Researcher: The surface this minibinder covers is mostly loops, with aromatic and charged side chains, on a GDSL-like lipase/acylhydrolase from Bacteroidota.

The target sequence is: MKKYILTLLFCTLFCHPGIAQSLKSVSILGDSYSTFEGYVQPDTNFVWYLKTPPEGRKTDMVSVRNTWWHQFIKENNYRLCVNNSFSGATICHTGYRSEDYSDRSFITRMKSLGCPDIIFIFGATNDYWAKSPLGEYQYADWSKKDLYSFRPAMAYMLDTMIDYYPNVEIYFLLNNGLGEEISESVRTICKHYQIDCIELKGLDKMSGHPSVKGMKQISEQVKAYMAAHGK

The 88-residue starting binder is: MFEALKGMNKEEQKEFLLEMLDELFGKKGPDDITDEEYENFKSKLKEIKEIFKDDPETLRYMFAVLISELFDRGLPALAFLTQEVAYE

The predicted pose of the binder on its target:
């Protein structure tokens, strides 16, 4: 008697008219803020966040689960595609003390994000810190030399990625505290390409890098932005 | 002069390194630091590295202290210089 009731219940529980598609996947093109040991591709990229930070390093970050991207991906029912983040990398090819960063720059890595549904670009912090040449706004006809200045390189990056990743949502995350020149350049270039620019505010940091609290703030601000913009 | 660090415990070493940063860079922002000051700091880091070449655990500690503090002071180029010297 009771076993037939369970059988009937099983038959009614199973056909939802919902979307049976795979969860959207997320790739990250980032710098130190988006790294964690064991979770970057390629695995030769430099990382800042470690499972066991060296003694003397001021950080409370010891778990990948506390990174802004892991929290965001998990809480919004996405999947990770590729995290191509590189500690210390600039968007343009000019790094600290005017060294050539073409081995690690965002524009060198921009095509190595797999096949995501969504891309987050989280950069420009090292261009600001390294004092990379600002350059002039330029939206076409880039020479190799042009890619050693911030404004031309960032425009080149967005122009290239829009075509390389058709039908992919692209968001730029803008760190707080990058000064007016870099921050206004990011806003202007994102506006030109109609790329959503998420301006992060009030981030808690230890050693110039988001703390556990700061990482949660990033995750929450990205989530709020996407909700407010119908995403 | 950096030989004195060998006779110190970790708390004393940290205090010494923070006082050195105060003396060298004090209230300077990143735009106030000259190429000569970068090279002088690089030379000091190389001297510390040589003195501690046989004690990598203490060297890693001291360099982690310097890197963290330089970021907190808004001097990221000096922090990356310190990391670069650590891996040379």
């Amino acid at each position: 008697m009771k076993k037939y009731i369970l059988t009937l219940l099983f038959c009614t529980l199973f056909c939802h008219p919902g979307i049976a598609q795979s969860l959207k996947s997320v790739s990250i093109l980032g710098d130190s803020y988006s790294t964690f040991e064991g979770y970057v591709q390629p695995d030769t990229n430099f990382v800042w966040y470690l499972k066991t930070p060296p003694e003397g390093r001021k950080t409370d970050m010891v778990s990948v689960r506390n990174t802004w991207w892991h929290q965001f991906i998990k809480e919004n029912n996405y999947r990770l595609c590729v995290n191509n983040s590189f500690s210390g990398a600039t968007i343009c090819h000019t790094g600290y003390r005017s060294e050539d960063y073409s081995d690690r720059s965002f524009i060198t890595r921009m095509k190595s994000l797999g096949c995501p549904d969504i891309i987050f670009i989280f950069g420009a912090t090292n261009d600001y810190w390294a004092k990379s040449p600002l350059g002039e706004y330029q939206y076409a006809d880039w020479s190799k030399k042009d890619l050693y200045s911030f404004r031309p390189a960032m425009a080149y990056m967005l122009d290239t990625m829009i075509d390389y990743y058709p039908n992919v949502e692209i968001y730029f995350l803008l760190n707080n505290g990058l000064g007016e020149e870099i921050s206004e350049s990011v806003r202007t270039i994102c506006k030109h390409y109609q790329i959503d620019c998420i301006e992060l505010k009030g981030l808690d940091k230890m050693s110039g890098h988001p703390s556990v609290k700061g990482m949660k703030q990033i995750s929450e601000q990205v989530k709020a932005y996407m909700a407010a913009h119908g995403k | 002069m950096f030989e004195a660090l060998k006779g110190m415990n970790k708390e004393e070493q940290k205090e010494f390194l923070l006082e050195m940063l105060d003396e060298l860079f004090g209230k300077k922002g990143p735009d106030d630091i000259t190429d000569e000051e970068y090279e002088n700091f690089k030379s000091k880091l190389k001297e510390i590295k040589e003195i501690f070449k046989d004690d990598p655990e203490t060297l890693r500690y001291m360099f982690a202290v310097l890197i963290s503090e330089l970021f907190d002071r808004g001097l990221p180029a000096l922090a990356f210089l310190t990391q670069e010297v650590a891996y040379e």

Modeller: Every structure here is predicted, and every binding outcome is computed from those structures rather than measured. Each variant is built on, and compared with, the best design so far, called the reference.

Researcher: Does the binder replacement A79G improve binding?

Modeller: Yes, predicted binding improves, and this becomes the reference. Neither residue at this helix 5 position holds a steady target contact. Elsewhere, the binder's I33 and T34 backbones gain hydrogen bonds to target R97, and its E84 meets target F46, so the benefit may be indirect.

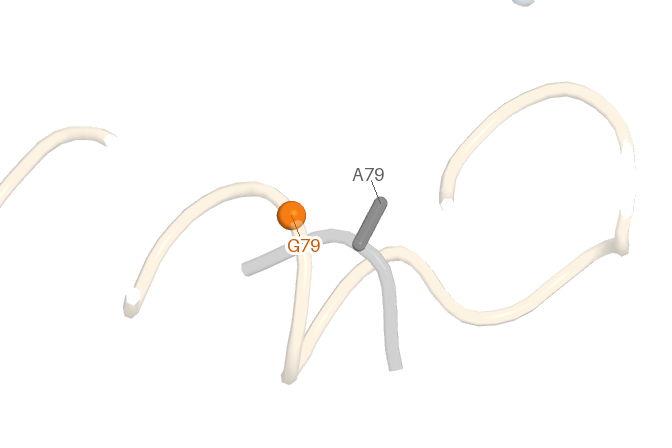
A79G has no target residue near enough to draw; close-ups show old side chains in gray, new ones in orange and target residues in blue. Each close-up shows one of several predicted models, with close polar atoms joined by dashes; the text goes by what most predictions agree on, which may be fewer bonds.

Researcher: Does R60S make the association less stable?

Modeller: No, modelled stability is about the same. Serine touches target P54 as arginine does, suggesting the charge matters little. R60 stays.

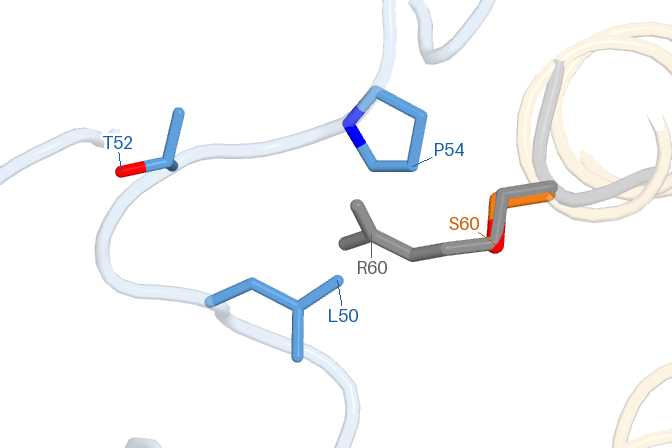
R60S beside target L50, T52 and P54.

Researcher: Does A64F/P76S outperform the reference?

Modeller: No, it is predicted to underperform badly. Binder A64, in helix 4, nestles against target P54, G56 and R57; phenylalanine reaches L50 but loses G56. Serine keeps proline's contact with target W129 but loses Y96. Crowding at 64 is plausible, though either replacement could be responsible.

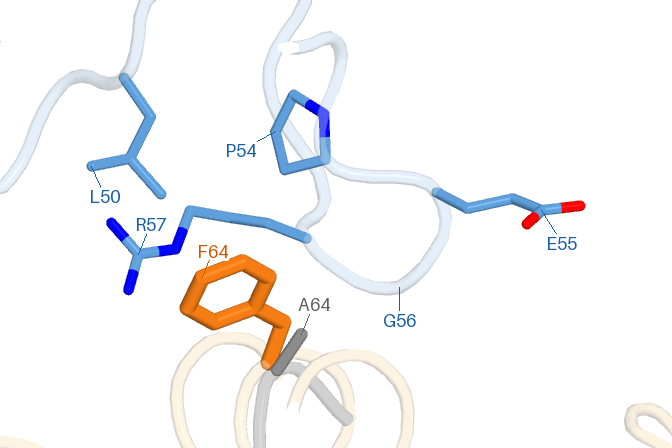
A64F beside target L50, P54, G56 and R57.

Researcher: Is S68D/F71M an improvement?

Modeller: No, predicted binding is neither better nor worse. Aspartate gains a salt bridge to target R57 but loses serine's hydrogen bond to the G56 backbone. Methionine keeps target W129 and S207 while losing W48 and H209. Gains and losses may cancel.

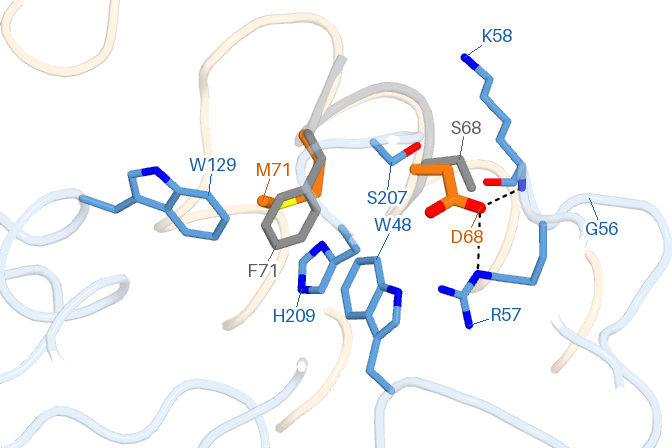
S68D/F71M among target W48, R57, K58, W129 and S207.

Researcher: Does Y61H/F71M destabilize the complex?

Modeller: No, the modelled association becomes more stable, and both replacements enter the reference. Histidine only grazes the target loop where tyrosine rests against E55 and G56. Methionine loses target H209 but here retains W48, along with W129 and S207. Binder V65, D72 and A77 gain contacts with target G56, S207 and R97, respectively. The binder may settle better overall, but neither replacement earns the credit alone.

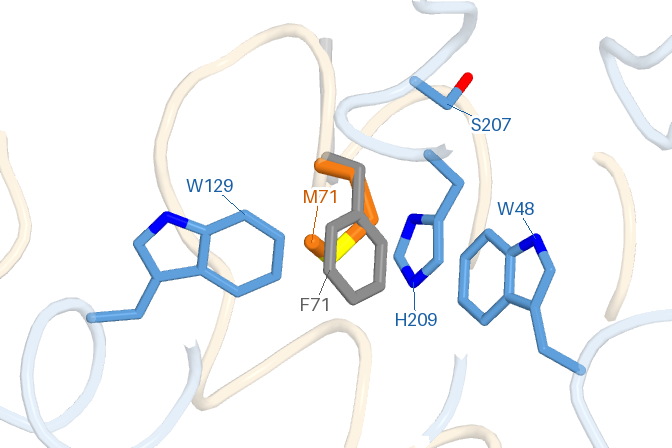
F71M among target W48, W129, S207 and H209.

Researcher: Does H61N outperform this reference?

Modeller: No, they are predicted to perform alike. Asparagine merely brushes target P54, and histidine is already marginal there, so H61 remains.

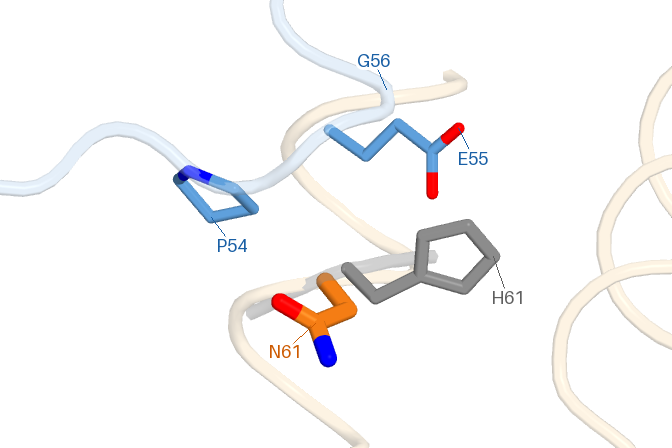
H61N near target P54, E55 and G56.

Researcher: Does F80Y/Y87V improve binding?

Modeller: No, the prediction is a regression. Tyrosine at 80 adds hydrogen bonds to target S32 and H209 but loses W48. Valine at 87 still touches target F46 but lacks the hydroxyl to bond with the V47 backbone. Either loss could outweigh the new bonds.

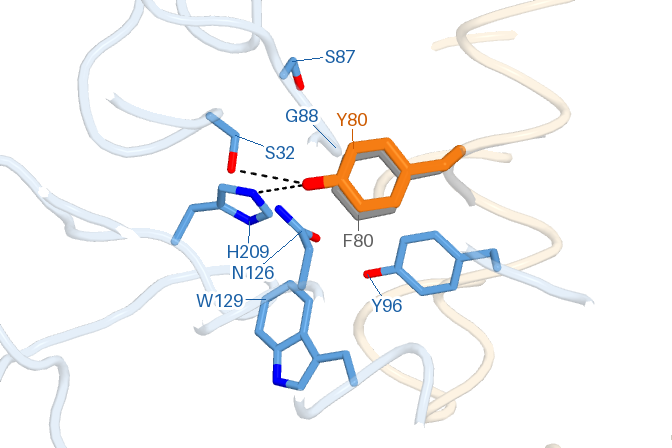
F80Y among target S32, Y96, W129 and H209.

Researcher: Does K10F weaken the association?

Modeller: No, computed stability is about the same. A salt bridge to target E55 gives way to packing against that residue, apparently an even trade. K10 stays.

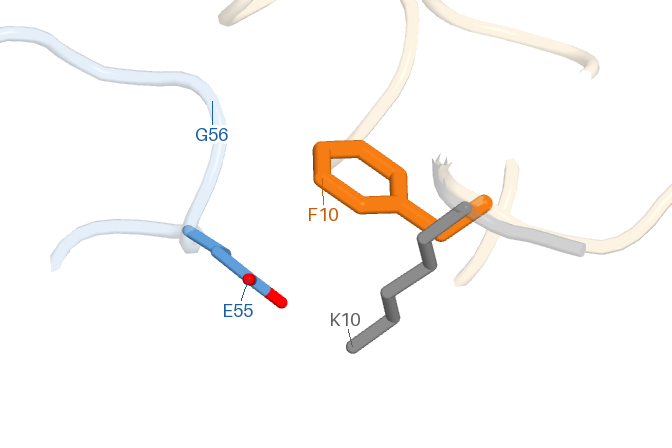
K10F beside target E55 and G56.

Researcher: Does Y87E bind better than the reference?

Modeller: No, it is predicted to underperform. Glutamate keeps contact with target F46 but loses the hydrogen bond to the V47 backbone. Binder Q83 picks up that bond while leaving target F46. Tyrosine probably suits the site by supplying a ring and a hydrogen-bond donor together.

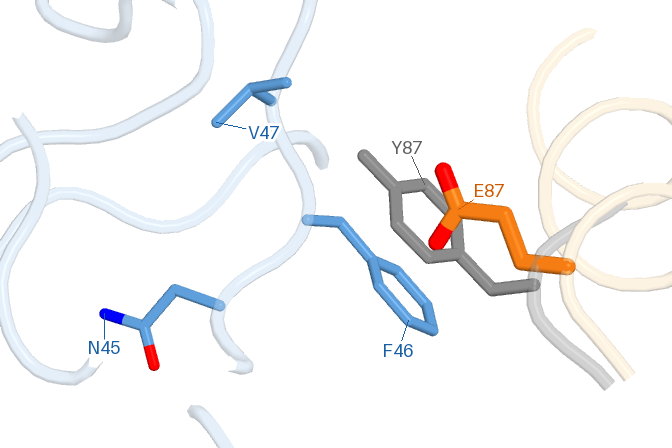
Y87E beside target N45, F46 and V47.

Researcher: Is P76H/Y87R an improvement?

Modeller: No, predicted binding regresses. Histidine preserves proline's contacts with target Y96 and W129, while arginine touches target F46 without bonding to V47. That fits a preference for tyrosine at 87, though histidine may share the blame.

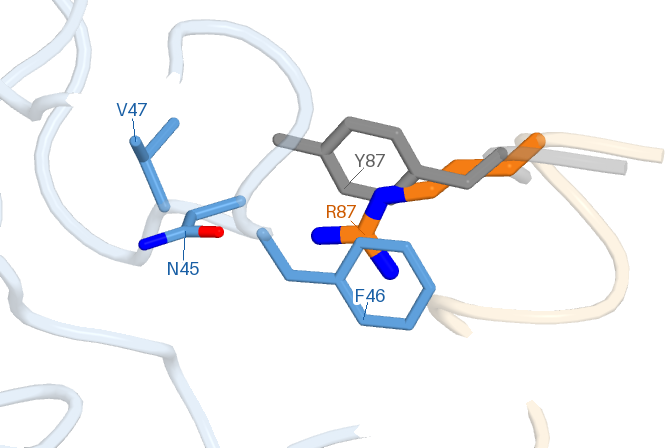
Y87R beside target N45, F46 and V47.

Researcher: Does F80Q make the association less stable?

Modeller: Yes, modelled stability falls. Phenylalanine lies among target W48, S87, G88, Y96 and W129. Glutamine retains only Y96 and adds a hydrogen bond to target Y101. A polar amide seems a poor filling for this aromatic pocket.

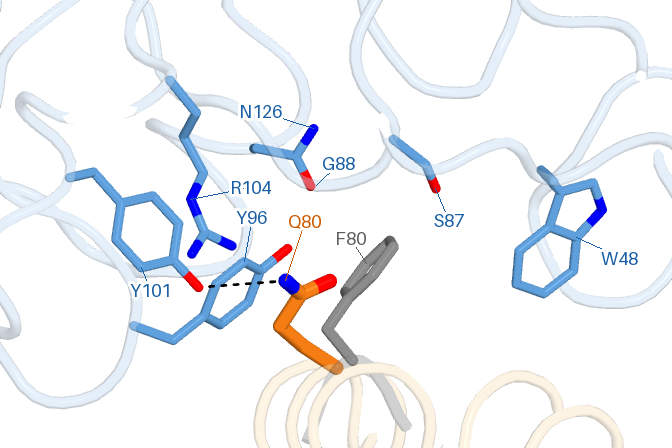
F80Q among target W48, S87, G88, Y96 and Y101.

Researcher: Does F80M/E84N outperform the reference?

Modeller: No, it is expected to bind less well. Methionine also keeps only target Y96, hinting that hydrophobicity without a ring is insufficient. Asparagine trades glutamate's contact with target F46 and salt bridge to R104 for hydrogen bonds to Y101 and R104, which may cost something too.

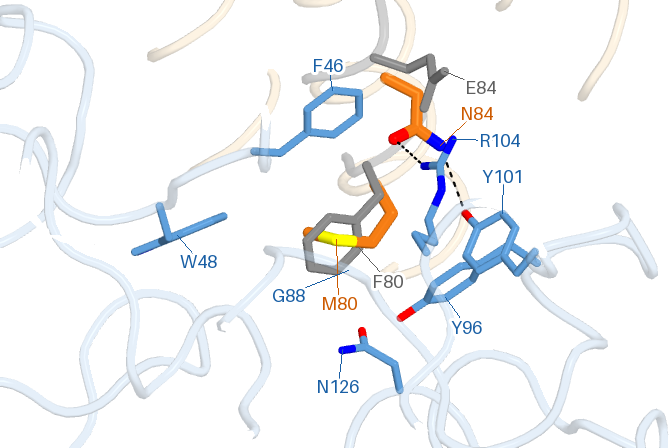
F80M/E84N among target F46, W48, Y96, Y101 and R104.

Researcher: Does A64I/V65T improve binding?

Modeller: No, it is a predicted regression. Isoleucine loses alanine's contact with target G56, and threonine only skims that glycine, which valine rests against. Binder K10 also loses its salt bridge to target E55. Extra bulk at 64 may disturb the fit, although threonine's part cannot be separated.

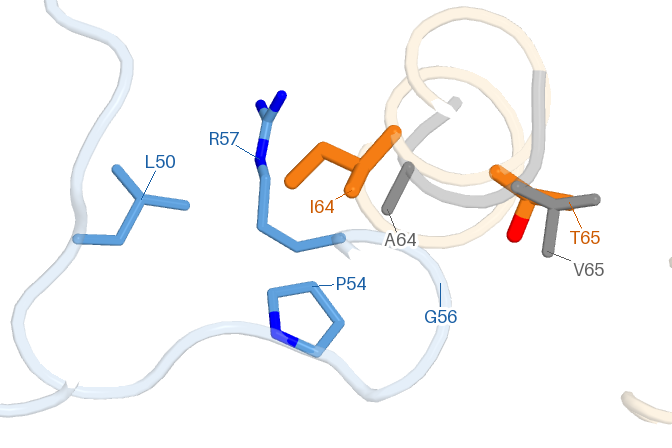
A64I/V65T beside target L50, P54, G56 and R57.

Researcher: Does Y38F destabilize the complex?

Modeller: No, predicted stability is much the same. Both rings lie against target R97, so the hydroxyl on this helix 3 residue looks dispensable. The reference keeps Y38.

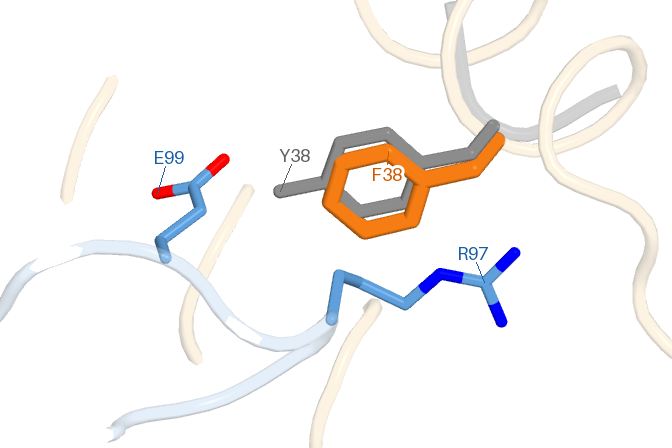
Y38F near target R97 and E99.

Researcher: Does A64E outperform the reference?

Modeller: No, its computed binding is far worse. Glutamate keeps alanine's target neighbours and even adds a salt bridge to R57, so the local contacts don't explain it. Elsewhere, binder I33 and T34 lose their bonds to target R97, and binder V65 leaves target G56. Accommodating a longer, charged side chain may shift the binder.

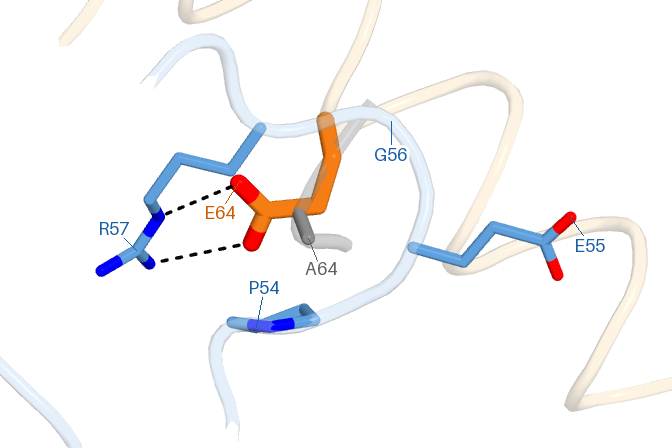
A64E beside target P54, E55, G56 and R57.

Researcher: Is R60E/A64L an improvement?

Modeller: No, a large regression is predicted. Position 60 still touches target P54, while leucine gains target L50 and loses G56. The binder also loses the K10 salt bridge and F80's contact with target W48. Size at 64 is the likely problem, since every variant enlarging it fares worse, but the charge reversal at 60 may contribute.

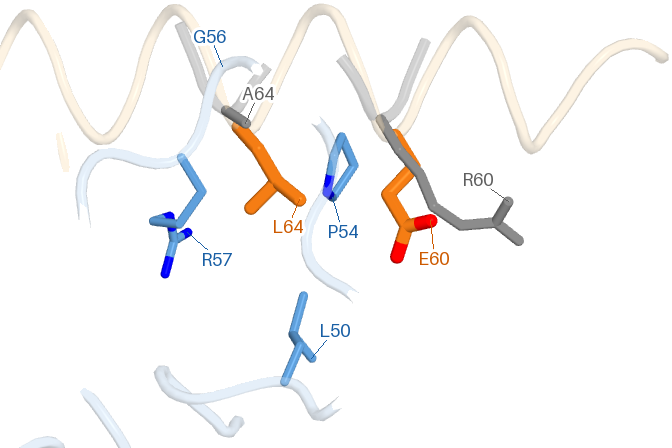
R60E/A64L beside target L50, P54, G56 and R57.

Researcher: Does Y38W make the association less stable?

Modeller: No, modelled stability is about the same, and Y38 stays. Tryptophan leans on target R97 as tyrosine does, while binder A77 loses its contact there. The larger ring brings no apparent benefit.

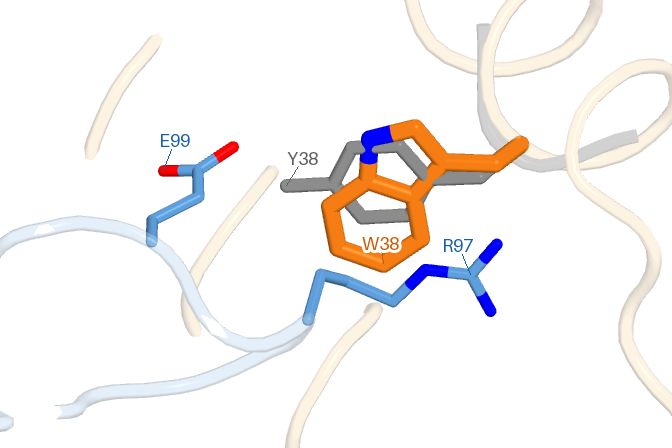
Y38W near target R97 and E99.

Researcher: Which design comes out best overall?

Modeller: The one carrying Y61H/F71M/A79G. It is predicted to bind far better than the start, with a confidently modelled interface.

Its sequence is: MFEALKGMNKEEQKEFLLEMLDELFGKKGPDDITDEEYENFKSKLKEIKEIFKDDPETLRHMFAVLISELMDRGLPALGFLTQEVAYE

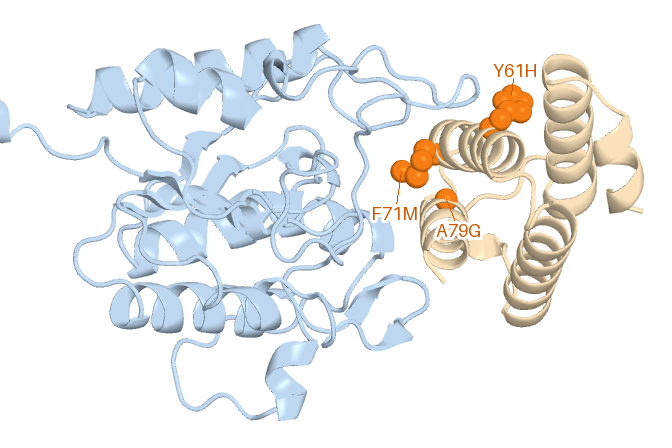
The final complex, with the target pale blue, the binder pale orange and Y61H/F71M/A79G marked by orange spheres.

Researcher: What does this target want from a binder?

Modeller: The predictions favor an interface carried by binder helices 4 and 5. They favor a small alanine at 64 against the target's P54 to R57 loop, phenylalanine at 80 among target W48, Y96 and W129, and tyrosine at 87 to meet target F46 and bond to the V47 backbone. Glycine at 79 helps, apparently indirectly, and H61 with M71 helps as a pair.

Around these, binder E69 and D72 form salt bridges with target K58, and binder D31, D35 and E84 with target K131, R97 and R104, though no variant isolates their worth. Binder positions 10, 38 and 60 tolerate the single replacements tried, as does H61.

The predictions argue against enlarging 64 or giving up the rings at 80 and 87, even in exchange for a new salt bridge or hydrogen bond.